The surface covered by the binder was formed by helices of the target and an adjoining loop. The helices presented aromatic and aliphatic side chains interspersed with basic ones, and the loop carried a valine followed by a short run of charged residues. The target was an Achromobacter protein annotated as phage tail assembly chaperone protein, E, or 41 or 14, and the binder was a helical minibinder of 93 residues.

Target sequence: MLDSSFFVSGGVQPRDVELSDGKKHRLYFKEYSGAAFTQYALAIRSKDLKEKAVGMAILIAASLCEADGSEAITFERACELKPEVMQAIFAKVMEVNGVKKEGEGEKNA

Starting binder sequence: MSKEVRELKKIIDKDIDDFIETFDELVEENDDLTEDILKKYEKTIKFLKRAAKTVEKENNLKKLNQILAQVQYEANELLYDIYVFLKEKAARQ

The starting design met this surface mainly through its third helix, where all the substitutions below lay. In each round a substitution was made in the current lead, initially the starting design, and the variant was compared with that lead. All structures and all shifts in binding were computational predictions, and none was verified by experiment.

## Round 1: Y83A

With Y83A, the modelled interface deteriorated sharply. The binder's tyrosine had rested against target residues L49, K50 and A53, whereas the alanine variant could not be placed reliably on the target. A methyl group probably could not replace the broad ring surface that had covered this patch. The starting design remained the current lead.

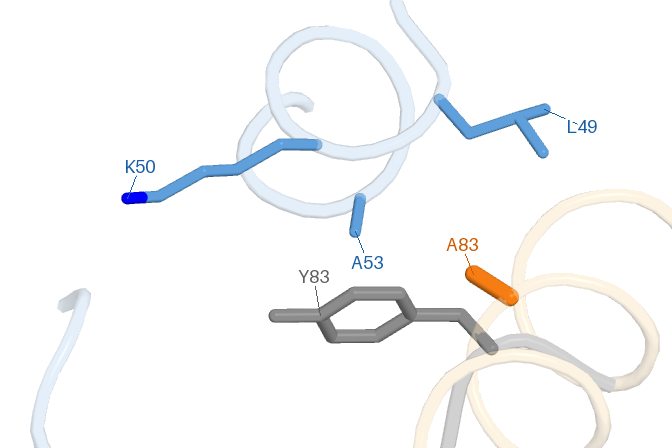
Y83A beside target residues L49, K50 and A53, with the old side chain in gray, the new one in orange and the target's residues in blue. Only one of the repeated predictions is pictured each time, with dashes for its possible hydrogen bonds; the text goes by what most predictions agree on, which may be fewer bonds.

## Round 2: E74D

E74D left predicted affinity essentially unchanged. Like the glutamate, the shorter aspartate lay against K101 and E102 in the target's loop and hydrogen-bonded to the E102 backbone, while binder Q70 gained a contact with target K101. The loop appeared to accommodate either length of acidic side chain, and the substitution was not kept.

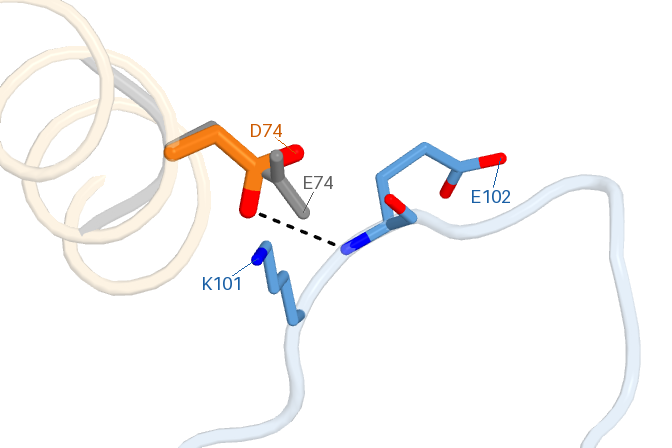
E74D with target residues K101 and E102.

## Round 3: Y73M

The calculation strongly disfavored Y73M. Binder Y73 had spanned the target's helical residues F90 and M94 and its loop residues V99, K100 and K101; with methionine, no dependable binding arrangement emerged. Methionine is hydrophobic but narrow and flexible, so the loss suggested that a broad, rigid ring was needed to engage helix and loop together. The tyrosine stayed.

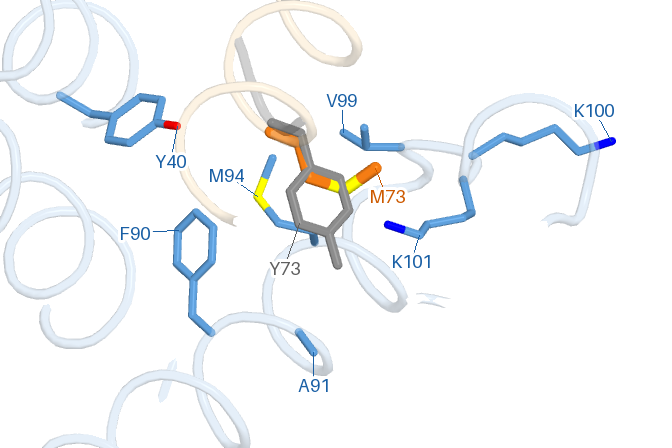
Y73M among target residues including F90, M94, V99, K100 and K101.

## Round 4: D81L

After D81L, the modelled interaction was about as strong as before. The binder's aspartate had formed a hydrogen bond with target Q87, and leucine replaced this with simple packing against the same residue. Either the bond contributed little or the new contact compensated for it. The current lead kept D81.

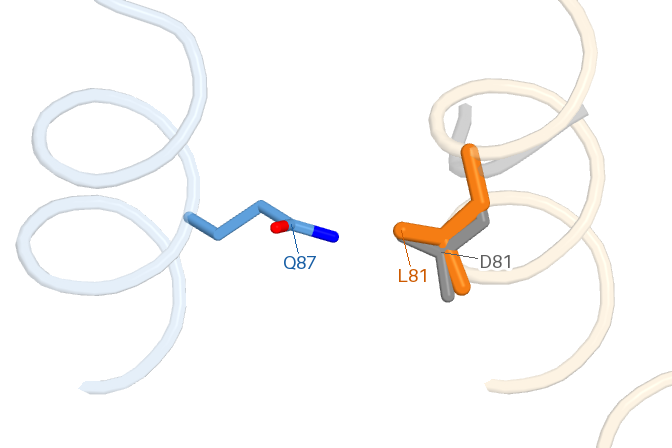
D81L next to target residue Q87.

## Round 5: Y80F

Predicted affinity decreased with Y80F. The binder's tyrosine had sat among target residues A53, M56, P83, M86 and Q87, and removing only its hydroxyl left the binder's placement uncertain. No hydrogen bond had been identified for that hydroxyl, so the contacts did not explain why it mattered. The variant was set aside.

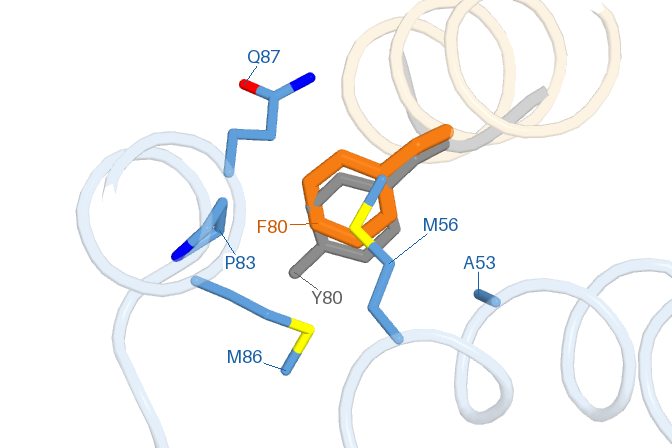
Y80F with target residues A53, M56, P83, M86 and Q87.

## Round 6: E74R

The charge reversal E74R was neither favored nor disfavored by the calculation. Arginine stayed in contact with target K101 but lost both the packing against target E102 and the hydrogen bond to its backbone. Together with E74D, this suggested that neither the charge nor those E102 contacts were decisive at binder position 74. Glutamate was retained.

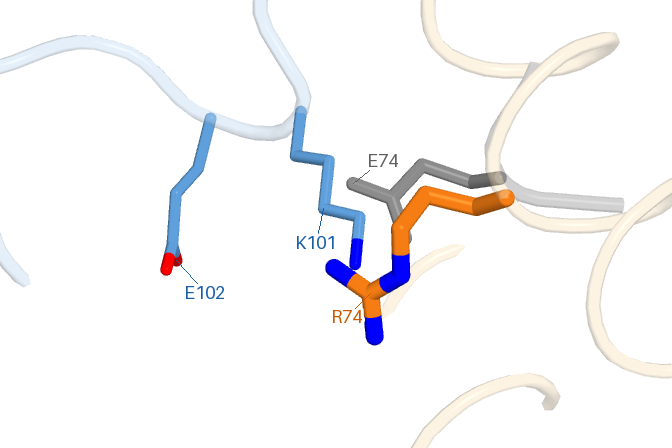
E74R alongside target residues K101 and E102.

## Round 7: E77D

The modelled interface held steady with E77D. Binder E77 had only grazed target M56, Q87, F90 and K101, whereas aspartate settled against K101 and formed a salt bridge with it. Binder E74 also gained a salt bridge to that lysine. Ion pairs often repay little more than the cost of displacing water, which may explain the lack of benefit. The substitution was not carried forward.

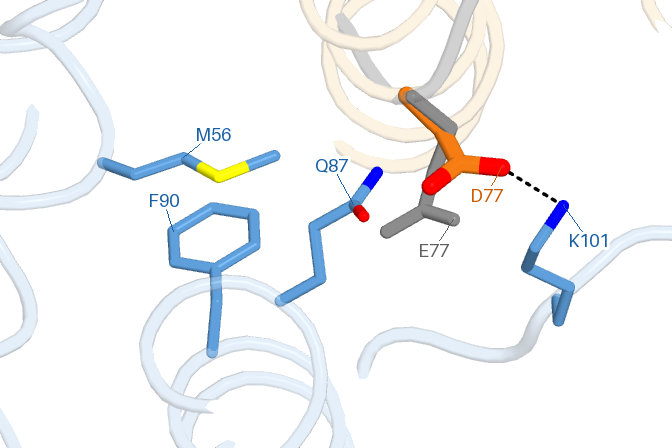
E77D with target residues M56, Q87, F90 and K101.

## Round 8: Q72R

Q72R made the modelled interaction weaker. The binder's glutamine had lain against A41 and I44 on a target helix, and the arginine variant gave no trustworthy model of the complex. A positive charge may have been poorly suited to these nonpolar residues, particularly with target R45 nearby. The current lead was unchanged.

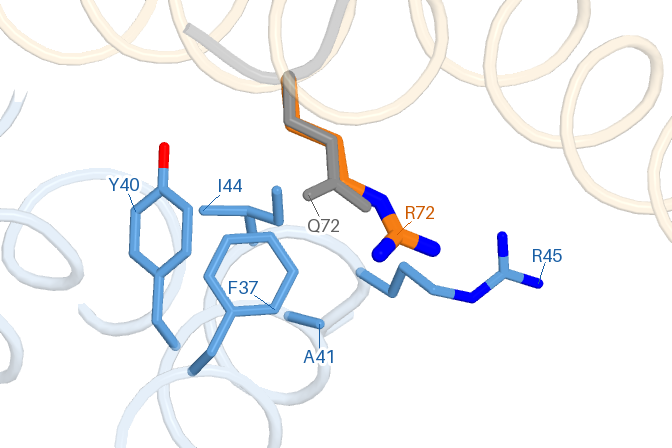
Q72R facing target residues F37, Y40, A41, I44 and R45.

## Round 9: Y83L

Y83L was disfavored by the calculation, though less severely than Y83A. Leucine kept the contact with target A53 but did not reach L49 or K50 as tyrosine had. Elsewhere, binder Y80 lost its contact with target A53, and binder D15 added packing against target R45. A medium-sized aliphatic side chain seemed to replace only part of the ring's surface, and the variant was dropped.

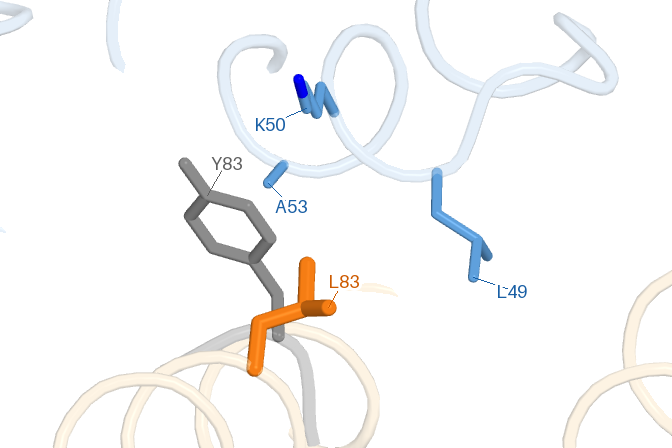
Y83L with target residues L49, K50 and A53.

## Round 10: Y83T

Y83T produced a large decrease in predicted affinity. Whereas tyrosine had covered target L49, K50 and A53, threonine left the binder without a well-defined position. Its hydroxyl was apparently no substitute for reach: tyrosine fared best at binder position 83, leucine less well, and the small alanine and threonine worst. Y83 was retained.

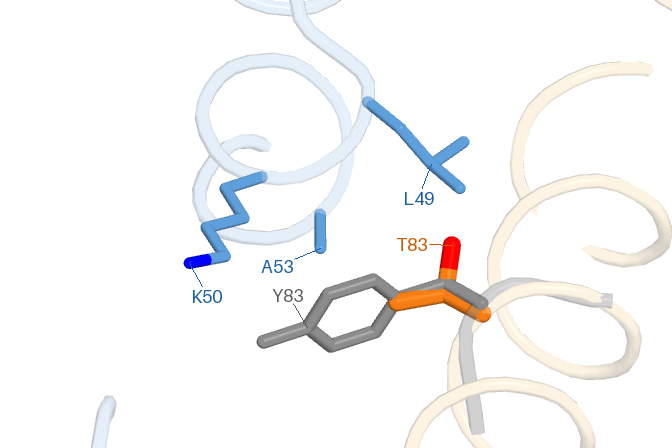
Y83T near target residues L49, K50 and A53.

## Round 11: Y80S

The modelled interaction became much weaker with Y80S. The variant could not be positioned with confidence, but serine was presumably too short to fill the space that tyrosine had occupied among target A53, M56, P83, M86 and Q87. The loss exceeded that of Y80F, suggesting that both ring and hydroxyl contributed. The starting design was still the current lead.

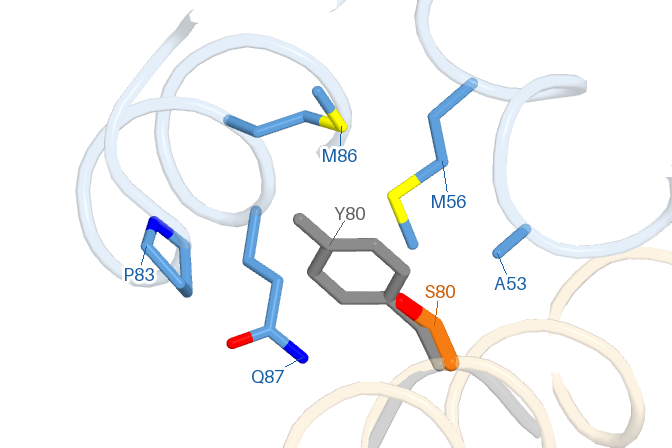
Y80S, with the variant laid onto the earlier design's pose, beside target residues A53, M56, P83, M86 and Q87.

## Round 12: L79F

With L79F, the modelled interface improved greatly. The binder's leucine had contacted target L49 and K52, and phenylalanine kept both while extending to A53. The larger ring probably covered this patch more fully, including the aliphatic stem of the lysine. The gain came even though binder Y80 lost contact with target A53 and binder Y83 with target K50. The L79F variant became the current lead.

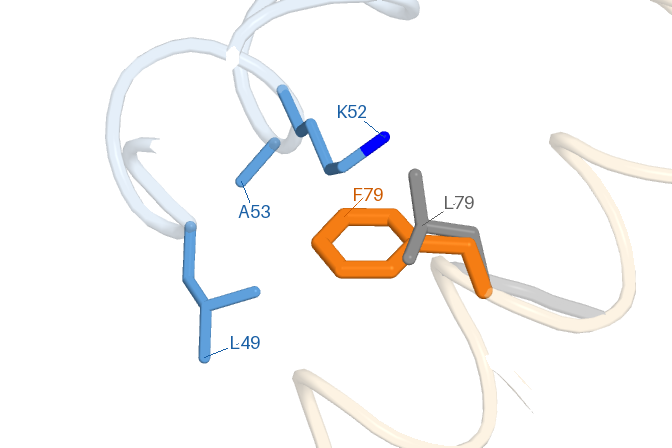
L79F with target residues L49, K52 and A53.

## Round 13: Q72F

Adding Q72F increased predicted affinity. In the current lead, the glutamine had rested only against target I44; phenylalanine lay along Y40, A41, I44 and R45 and made a backbone hydrogen bond with Y40. Nearby, binder N76 regained contact with target Y40 and binder Y80 with target A53, while binder F79 shifted from target A53 to I44. Set beside Q72R, the result suggested that this helix face rewarded uncharged aromatic surface rather than size alone. Q72F/L79F became the current lead.

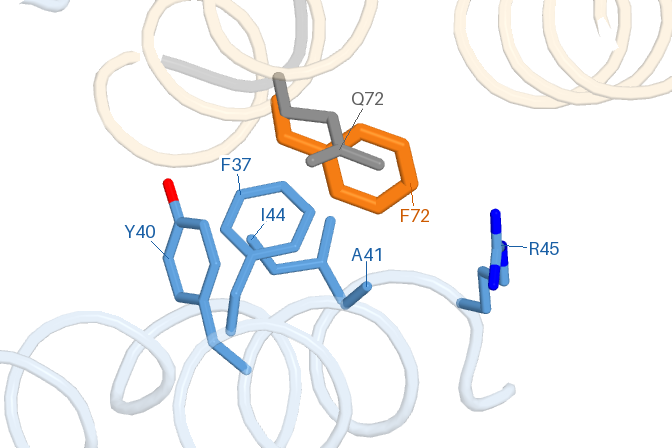
Q72F beside target residues F37, Y40, A41, I44 and R45.

## Round 14: A69W

A69W caused the modelled interface to deteriorate. Tryptophan touched the same target residues as alanine, F37 and V99, but contacts elsewhere disappeared: the salt bridge from binder R50 to target E102, the hydrogen bond from binder Q70 to the target's K100 backbone, and the packing of binder F79 against target I44. The bulky indole may have pushed the chains out of alignment at a point of close approach. Alanine was kept.

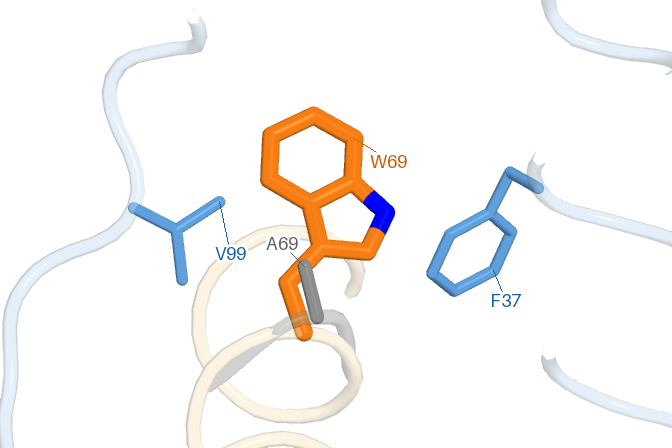
A69W with target residues F37 and V99.

## Round 15: N76T

The modelled interaction grew stronger with N76T. Threonine preserved the asparagine's contacts with target Y40, I44 and M56, reached F90 as well, and formed a hydrogen bond with Y40. Its combination of methyl and hydroxyl groups probably suited a largely hydrophobic site containing a polar partner better than the amide had. Q72F/N76T/L79F became the current lead.

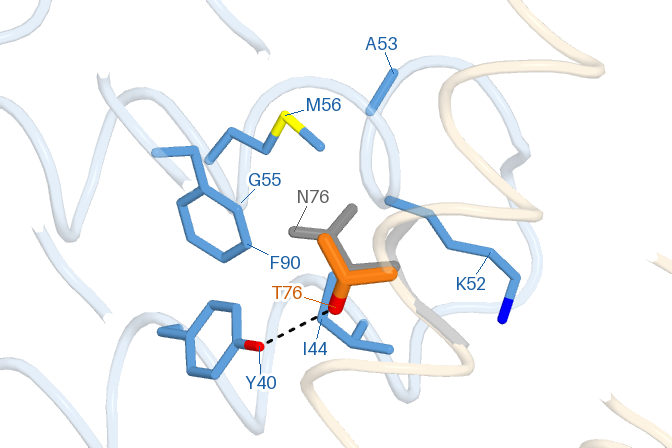
N76T among target residues including Y40, I44, M56 and F90.

## Round 16: L68M

L68M made no appreciable difference to predicted affinity. The binder's leucine had only brushed target F37, and methionine made a similarly glancing contact with target R45. The position appeared too peripheral for this exchange to matter, and the substitution was not adopted.

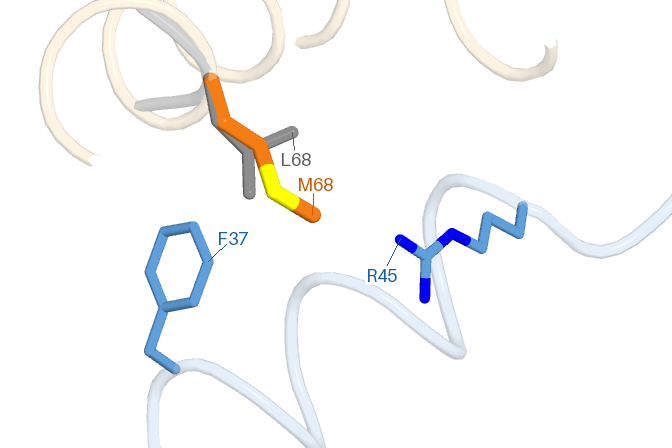
L68M with target residues F37 and R45.

## The final design and the target's preferences

The best design overall was Q72F/N76T/L79F. Its predicted affinity was far higher than that of the starting design, and its interface was modelled with confidence.

Final binder sequence: MSKEVRELKKIIDKDIDDFIETFDELVEENDDLTEDILKKYEKTIKFLKRAAKTVEKENNLKKLNQILAQVFYEATELFYDIYVFLKEKAARQ

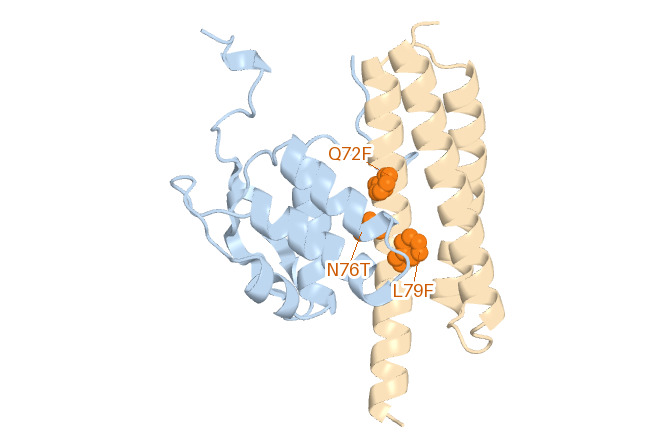
The whole final complex, with the target in pale blue, the binder in pale orange and the side chains that differ from the start as orange spheres.

The predictions favored a binder helix with a strongly aromatic face. Phenylalanine was preferred at binder position 72, against target Y40, A41, I44 and R45, and at position 79, against target I44, L49 and K52, where it gave the largest predicted gain. Tyrosine was preferred over every alternative tried at binder position 73, between the target's F90/M94 patch and its loop; at 80, among target A53, M56, P83, M86 and Q87; and at 83, over target L49, K50 and A53. Between and beside these rings, the calculation favored small binder residues: threonine at 76, which combined packing with a hydrogen bond to target Y40, and alanine at 69, close to target F37 and V99.

Polar contacts bordered this core, including salt bridges from binder D15, R50 and E77 to target R45, E102 and K101, respectively. The substitutions tried at binder positions 68, 74, 77 and 81 were tolerated but offered no predicted gain. The predictions argued against replacing the binder's tyrosines at 73, 80 and 83 with smaller side chains, even phenylalanine at 80, and against placing arginine at 72 or a residue as bulky as tryptophan at 69.